Biochemist: The target is an RBP11-like dimerisation domain protein of DNA-directed RNA polymerase: MTMNNDELREEFPRLKRVNEYQVSIGNEDHTLMNILRYSINKKCEDVEYCGYTIPHPSEQISLFNVQFRESYKQNSENVYAALIEGLEGVEMIGKRLLEEIENFNK

The starting nanobody, numbered sequentially rather than by an antibody scheme, is: QVQLVESGGGLVQAGGSLRLSCAASRRLDDFKDMAWFRQAPGKEREFVAKILFRYDYPTYGDSVKGRFTISRDKGKNTVYLQMDSLKPEDTAVYYCAASTNNRFSFRPDYYDYWGQGTQVTVSS

Computed backbone of the complex, before any changes:
């Protein structure tokens, strides 16, 4: 019996908490990590450092770091908030470009 | 043109609970997020909680985490702050704030719209 996509997604969660400033993201590499880093740095004023590493390239796991200027704001919940904002920024880049393409064909 | 009106403040004994409300004059979908700040006499405005409307994602200041819960009722254009296990240190004027800008911050100067504030007093 072949598993559907929903069942595969449940058996292979991609995002995991590592610590108060770091998450791991499975099945992603420099492509997503670079644009996410760019987006967070543009949108998140309270972020002092945002970066990533791929400790074992063959394992398809990226470690993503978000460090805030104020230590009392440094916790996983605020890292997740920065990730949400960064991902929304990436989505908006795509939406803006799609709008430009649509206007070009008019 | 945007009005935010706080309510639900008052006097409560330590260990008690209050629920603050912030009613917006516009649809909550017009905002990116809404937040609560508080200011005690002689102190700067302190971040309490915010809710990012995209996924209703809450964040909290360290001093209230685990005791306060931010939420919203989209149909009523209202954001709530449930305050449990109140302490005398929670005594302050509580302000509701809203932002439409495309940036993320916990700083008060990033919020475009503010309510007039509601007093919360916690007695021992």
């Amino acid at each position: 019996m072949t598993m559907n996509n929903d069942e595969l997604r449940e058996e292979f969660p991609r995002l995991k908490r590592v610590n108060e400033y770091q998450v791991s993201i499975g099945n992603e590499d420099h492509t997503l990590m670079n644009i996410l880093r760019y987006s967070i740095n543009k949108k998140c004023e309270d972020v002092e450092y945002c970066g990533y590493t791929i400790p074992h390239p063959s394992e398809q796991i990226s470690l993503f770091n978000v460090q805030f200027r104020e230590s009392y704001k440094q916790n996983s919940e605020n890292v997740y908030a920065a990730l949400i904002e960064g991902l929304e920024g990436v989505e908006m880049i795509g939406k803006r470009l799609l709008e430009e393409i649509e206007n070009f064909n008019k | 043109q945007v009005q935010l009106v706080e309510s639900g403040g008052g006097l409560v004994q330590a260990g008690g609970s209050l629920r603050l409300s912030c009613a917006a004059s516009r649809r909550l979908d017009d905002f990116k997020d809404m937040a609560w700040f508080r200011q005690a006499p002689g102190k700067e405005r302190e971040f309490v909680a915010k809710i990012l409307f995209r996924y209703d994602y809450p964040t909290y200041g360290d001093s209230v985490k685990g005791r306060f819960t931010i939420s919203r009722d989209k149909g009523k254009n209202t954001v709530y702050l449930q305050m449990d296990s109140l302490k005398p240190e929670d005594t302050a004027v509580y302000y509701c704030a809203a932002s439409t800008n495309n940036r993320f911050s916990f700083r008060p100067d990033y919020y475009d719209y503010w309510g007039q504030g509601t007093q919360v007093t916690v007695s021992s």

Where do they meet?

Structural biologist: On a largely acidic surface of helices and loops. In CDR3, Phe104 pairs its backbone with target Lys43 and Glu45, while Phe106 lies against target Asp46, Lys73 and Asn78. CDR2 covers the target helix around Ala81 and Ile84, and binder Lys32, Arg54, Lys65 and Arg103 form salt bridges with surrounding glutamates. These structures are computed, so every effect on binding is a prediction, not a measurement.

Biochemist: With the start as our reference, what do R54K and F106D do?

Structural biologist: The variant ranks lower, with no reliable binding pose. Aspartate would replace a packed ring with a negative charge beside target Asp46, a plausible penalty, though the mutations aren't separated here.

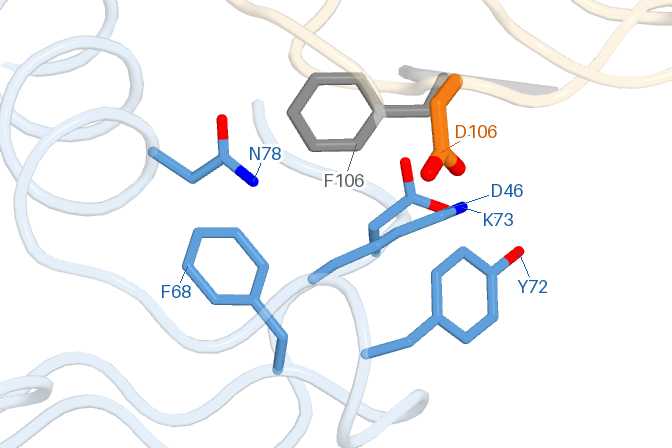
F106D overlaid on the reference pose, with the old side chain gray, the new one orange, and target residues including Asp46, Lys73 and Asn78 blue. Here and below, any dashes link polar atoms that lie close in one sampled model; the discussion ignores those that don't recur across predictions.

Biochemist: What about L52D, Y55F, R103Y and F104Y?

Structural biologist: Predicted binding is reduced, and the nanobody's placement is uncertain. Possible costs include putting charge against target Ala81 and losing binder Arg103's salt bridge to target Glu45.

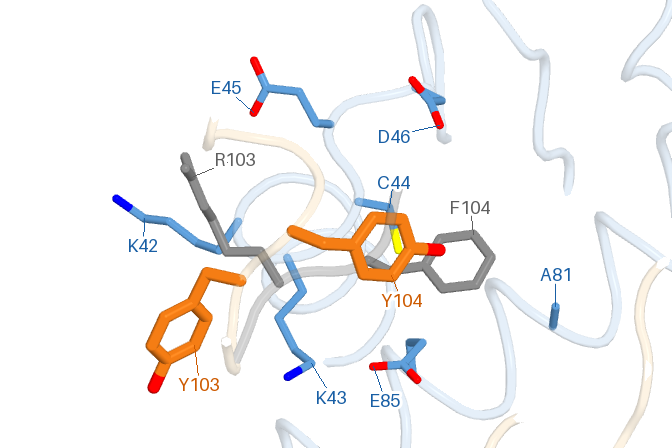
F104Y and R103Y overlaid on the reference pose, near target Lys43, Glu45 and Ala81.

Biochemist: And F104I with F106Y?

Structural biologist: That pair is computed to be unfavorable. No dependable pose emerges, so I can only suggest that branched isoleucine fits poorly where binder Phe104 covers target Cys44, Ala81 and Glu85.

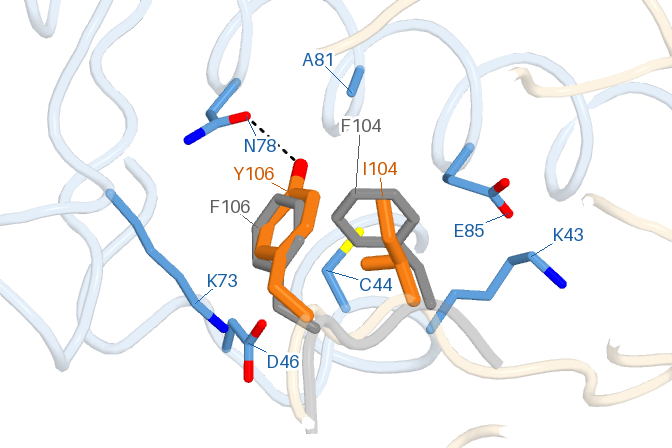
F104I and F106Y with target Cys44, Asp46, Asn78 and Ala81.

Biochemist: How does F106W fare alone?

Structural biologist: Predicted affinity is much higher, and this becomes the reference. Tryptophan keeps the backbone hydrogen bond to target Asp46 and the existing packing, and also reaches target Phe68. The larger ring probably fills the site better. Nearby, binder Ser105 gains packing against target Glu45, while binder Asn102 loses its side-chain hydrogen bond to target Lys43.

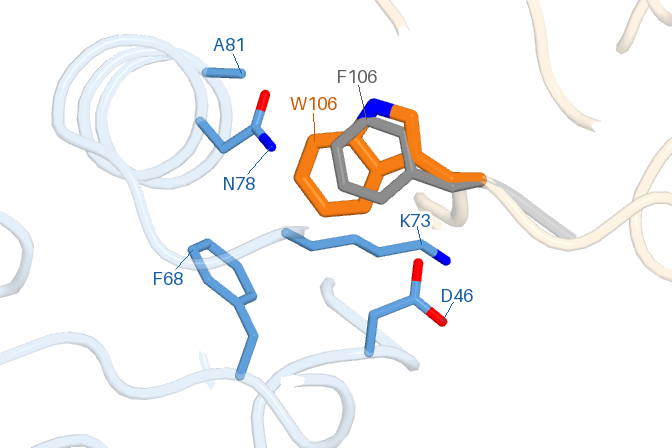
F106W with target Asp46, Phe68, Lys73 and Asn78.

Biochemist: What comes of K32H, R54K, N102D and R107G?

Structural biologist: Together they rank lower. Binder His32 offers hydrogen bonds where lysine has a salt bridge to target Glu85, and binder Lys54 pairs with target Glu91 but not Glu88. Binder Tyr110 also leaves target Glu45. Shedding positive charge may suit this acidic surface poorly.

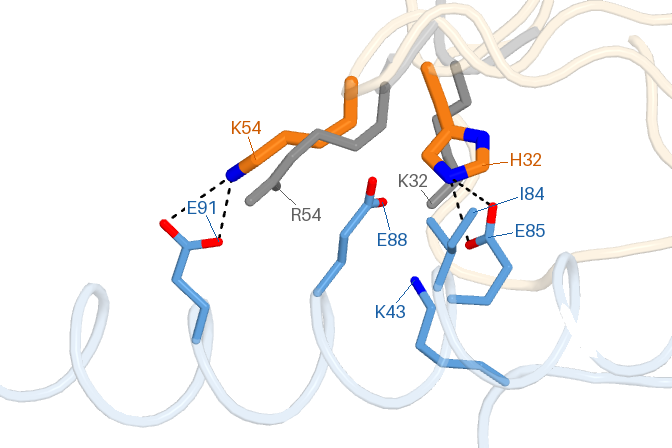
R54K and K32H with target Glu85, Glu88 and Glu91.

Biochemist: Suppose we take K32L, Y57G, R103S and Y110F.

Structural biologist: Predicted binding is sharply reduced, without a trustworthy pose. Glycine removes the binder ring lying across target Tyr80, Ala81 and Ile84, and the other mutations remove polar partners for target Glu85 and Glu45. Any of these could contribute.

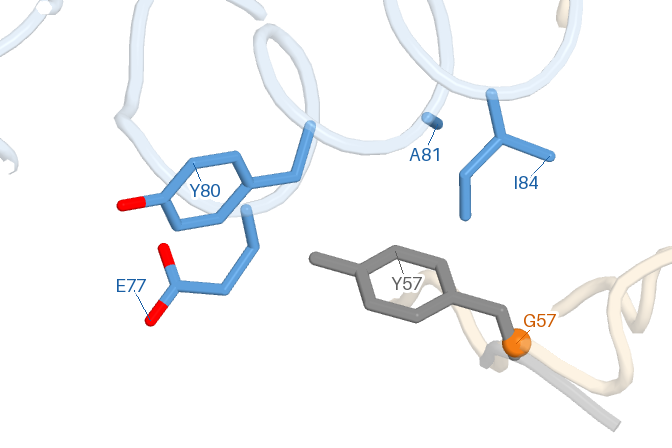
Y57G overlaid on the reference pose, beside target Glu77, Tyr80, Ala81 and Ile84.

Biochemist: And Y57M by itself?

Structural biologist: It ranks far lower, and its binding geometry is unresolved. Binder Tyr57 both covers the helix and hydrogen-bonds to the backbone of target Glu77. Methionine has neither ring nor hydroxyl, so hydrophobicity alone seems insufficient.

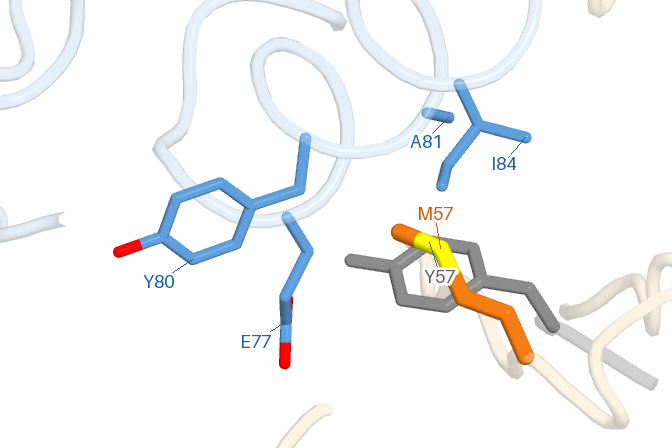
Y57M with target Glu77, Tyr80, Ala81 and Ile84.

Biochemist: What happens with R103Y, W106H, R107Y and Y110H?

Structural biologist: The set is computed to be strongly unfavorable. With no credible pose, the cause is unclear, but it removes both the indole reaching target Phe68 and the arginine pairing with target Glu45.

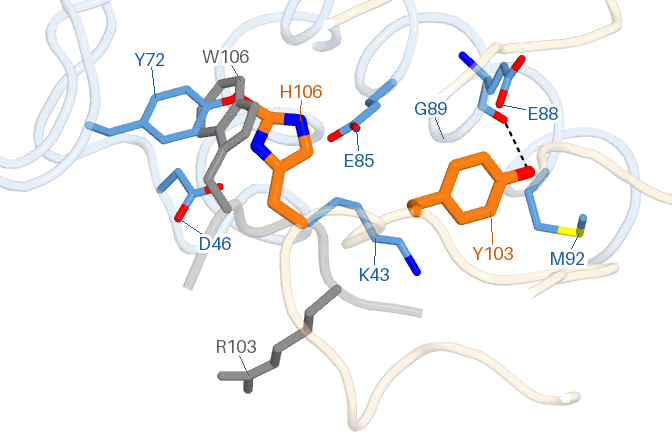
W106H and R103Y with target Lys43, Asp46, Tyr72 and Glu85.

Biochemist: How about K32R and L52W?

Structural biologist: Predicted affinity is much lower, and the complex has no convincing arrangement. Binder Leu52 sits against target Ala81, where tryptophan may be too bulky, although the arginine could also matter.

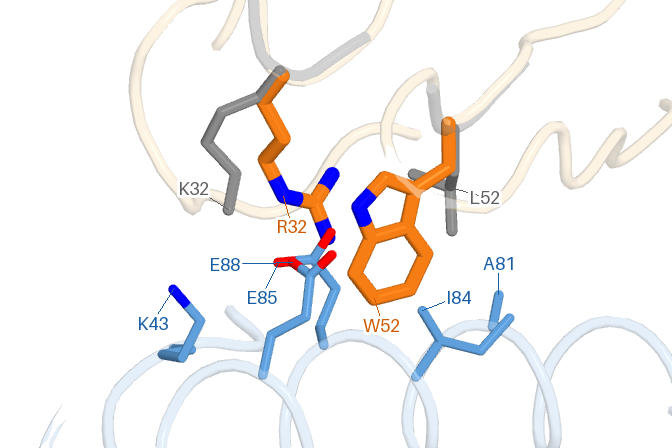
L52W and K32R overlaid on the reference pose, near target Lys43, Ala81 and Glu85.

Biochemist: And L52M with Y55H?

Structural biologist: Predicted binding is improved, and both mutations join the reference. Binder Met52 extends the packing from target Ala81 to Ile84 and Glu85. Binder His55 stays against target Ile84 and adds packing and a hydrogen bond with Glu88, although binder Arg54 loses its salt bridge there. A flexible chain and a polar ring plausibly suit this partly hydrophobic, partly acidic helix, but neither earns separate credit.

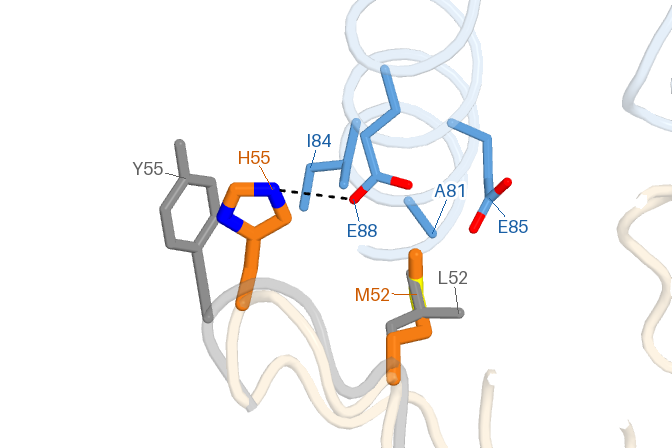
L52M and Y55H with target Ala81, Ile84, Glu85 and Glu88.

Biochemist: What do M52W and W106H give?

Structural biologist: A variant that ranks far lower and cannot be placed reliably. It may crowd target Ala81 while underfilling the space beside target Phe68.

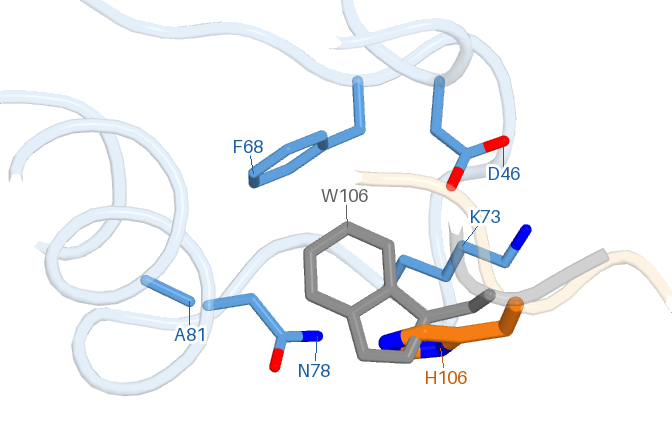
W106H overlaid on the reference pose, with target Asp46, Phe68 and Lys73.

Biochemist: What about K32H, H55Y, N102G and W106F?

Structural biologist: Predicted binding is greatly reduced. Binder position 32 loses its salt bridges to target Glu85 and Glu88, position 55 its hydrogen bond to target Glu88, and position 106 its packing with target Phe68 and Ala81. Given the result for F106W alone, reversing it probably contributes.

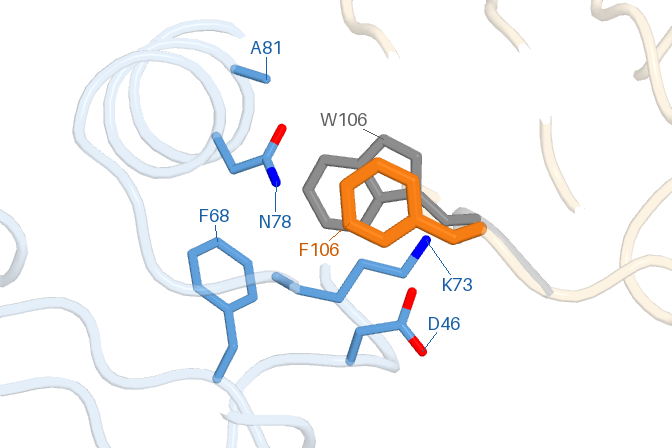
W106F with target Asp46, Phe68, Lys73 and Ala81.

Biochemist: What does R54K do alone?

Structural biologist: Predicted binding is essentially unchanged, and the reference keeps arginine. Lysine preserves the salt bridge to target Glu91, suggesting that either positive side chain serves, even though binder Lys32 loses its pairing with target Glu88.

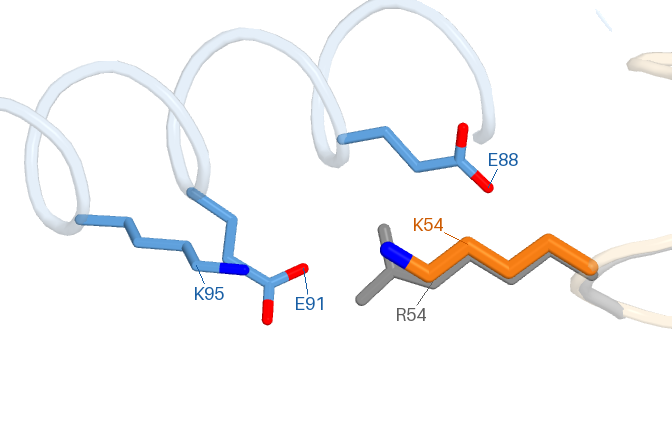
R54K with target Glu88, Glu91 and Lys95.

Biochemist: And R54I?

Structural biologist: Predicted affinity is lower. Isoleucine rests against target Glu88 but cannot form the salt bridge to Glu91, and neighboring binder His55 loses its contacts with the helix. Compared with lysine, this argues that the charge matters.

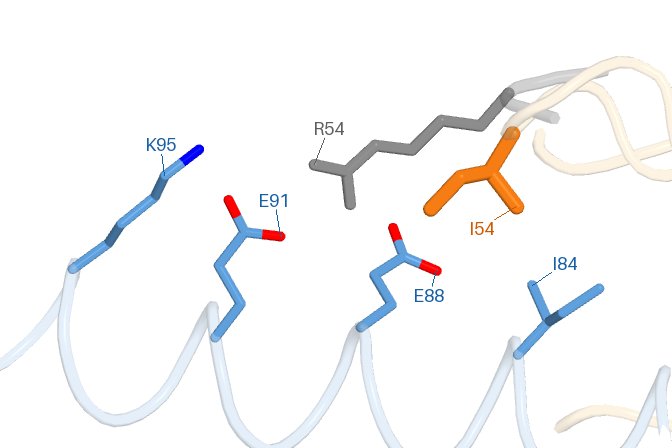
R54I with target Ile84, Glu88 and Glu91.

Biochemist: How do F53L, N102D, F104W and Y111F fare?

Structural biologist: The combination is computed to be favorable and becomes the reference. Binder Asp102 keeps the backbone hydrogen bond to target Lys43 and adds a salt bridge with it, while Trp104 retains the phenylalanine's contacts. Binder residues 53 and 111 make no lasting contact before or after. Elsewhere, binder Arg54 and Arg107 gain salt bridges to target Glu88 and Asp46, respectively, while binder Lys32 loses target Glu88 and binder Trp106 loses target Ala81. Better charge pairing may explain the gain, but no mutation is isolated.

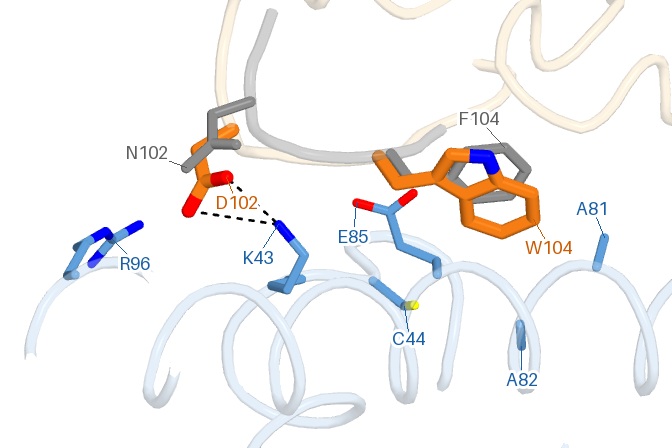
F104W and N102D with target Lys43, Cys44, Ala81 and Glu85.

Biochemist: What about D102S and Y110L?

Structural biologist: That variant ranks lower. Serine keeps the backbone bond to target Lys43 but loses the salt bridge; leucine still touches target Glu45 but loses the hydrogen bond. Binder Arg107's bridge to target Asp46 also goes, so these polar contacts appear collectively useful.

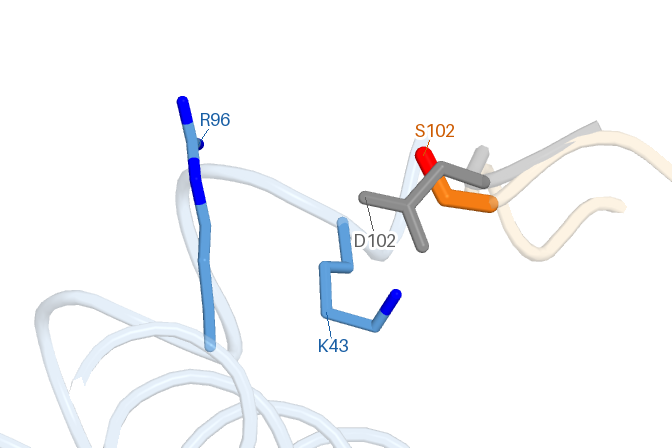
D102S with target Lys43 and Arg96.

Biochemist: And Y57N with Y110F?

Structural biologist: Predicted binding is reduced. Binder Asn57 still meets target Ile84, but loses Ala81 and the hydrogen bond to Glu77's backbone. Binder Phe110 lies against target Glu45 without a hydroxyl to bond to it. Either loss could be responsible.

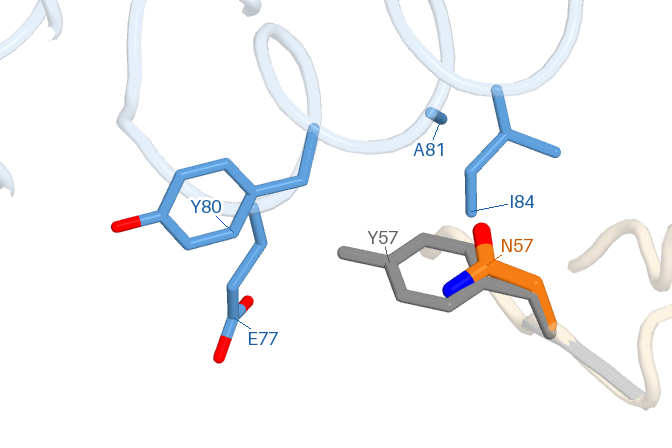
Y57N with target Glu77, Tyr80, Ala81 and Ile84.

Biochemist: What happens with M52L, H55Y, W104F and W106F?

Structural biologist: These reversions are computed to be highly unfavorable. The backbone hydrogen bonds survive, but binder position 52 loses target Glu85, position 55 loses target Glu88, and position 106 loses target Phe68. Binder Arg107's salt bridge disappears too. Backbone pairing apparently cannot compensate for poorer side-chain fit.

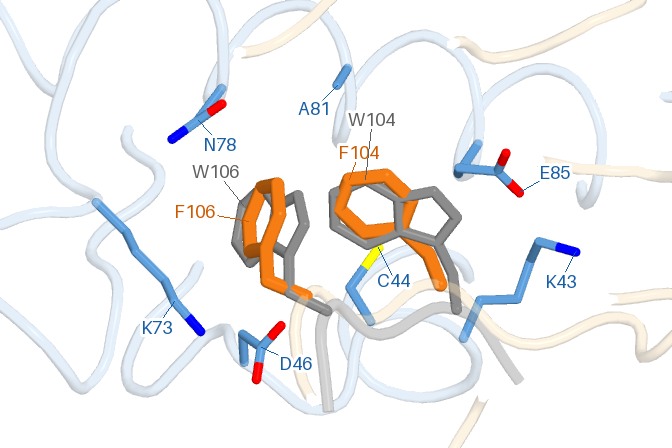
W104F and W106F with target Cys44, Asp46, Lys73 and Ala81.

Biochemist: Which design ranks highest overall?

Structural biologist: The one carrying L52M, F53L, Y55H, N102D, F104W, F106W and Y111F. It ranks far higher than the start, with a confidently modeled interface. Its sequence is: QVQLVESGGGLVQAGGSLRLSCAASRRLDDFKDMAWFRQAPGKEREFVAKIMLRHDYPTYGDSVKGRFTISRDKGKNTVYLQMDSLKPEDTAVYYCAASTNDRWSWRPDYFDYWGQGTQVTVSS

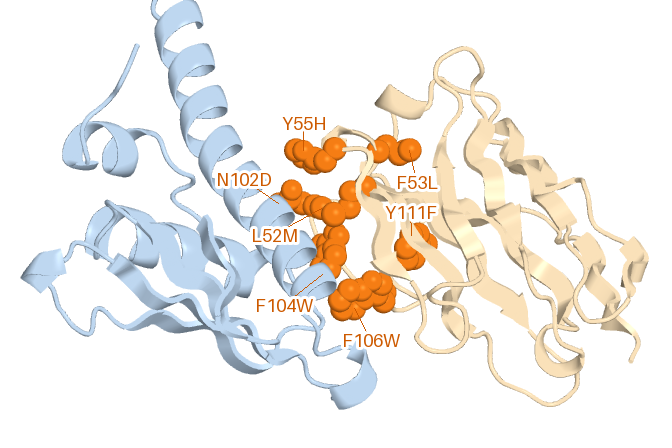
The final complex, with the target pale blue, the binder pale orange and side chains differing from the start as orange spheres.

Biochemist: So what does this target want from a binder?

Structural biologist: The predictions most clearly favor tryptophan at binder position 106, reaching target Phe68, tyrosine at 57 against the helix, and a positive side chain at 54 facing target Glu91. With evidence only from combined mutations, they also favor binder Met52 and His55 on the helix, a large aromatic at 104, Asp102 opposite the target's Lys43, Lys32 beside its Glu85, and Arg103 and Tyr110 around its Glu45. They disfavor smaller residues at 106, replacing the tyrosine at 57, removing charged or hydrogen-bonding partners for the target's glutamates and, less certainly, a bulky tryptophan at 52.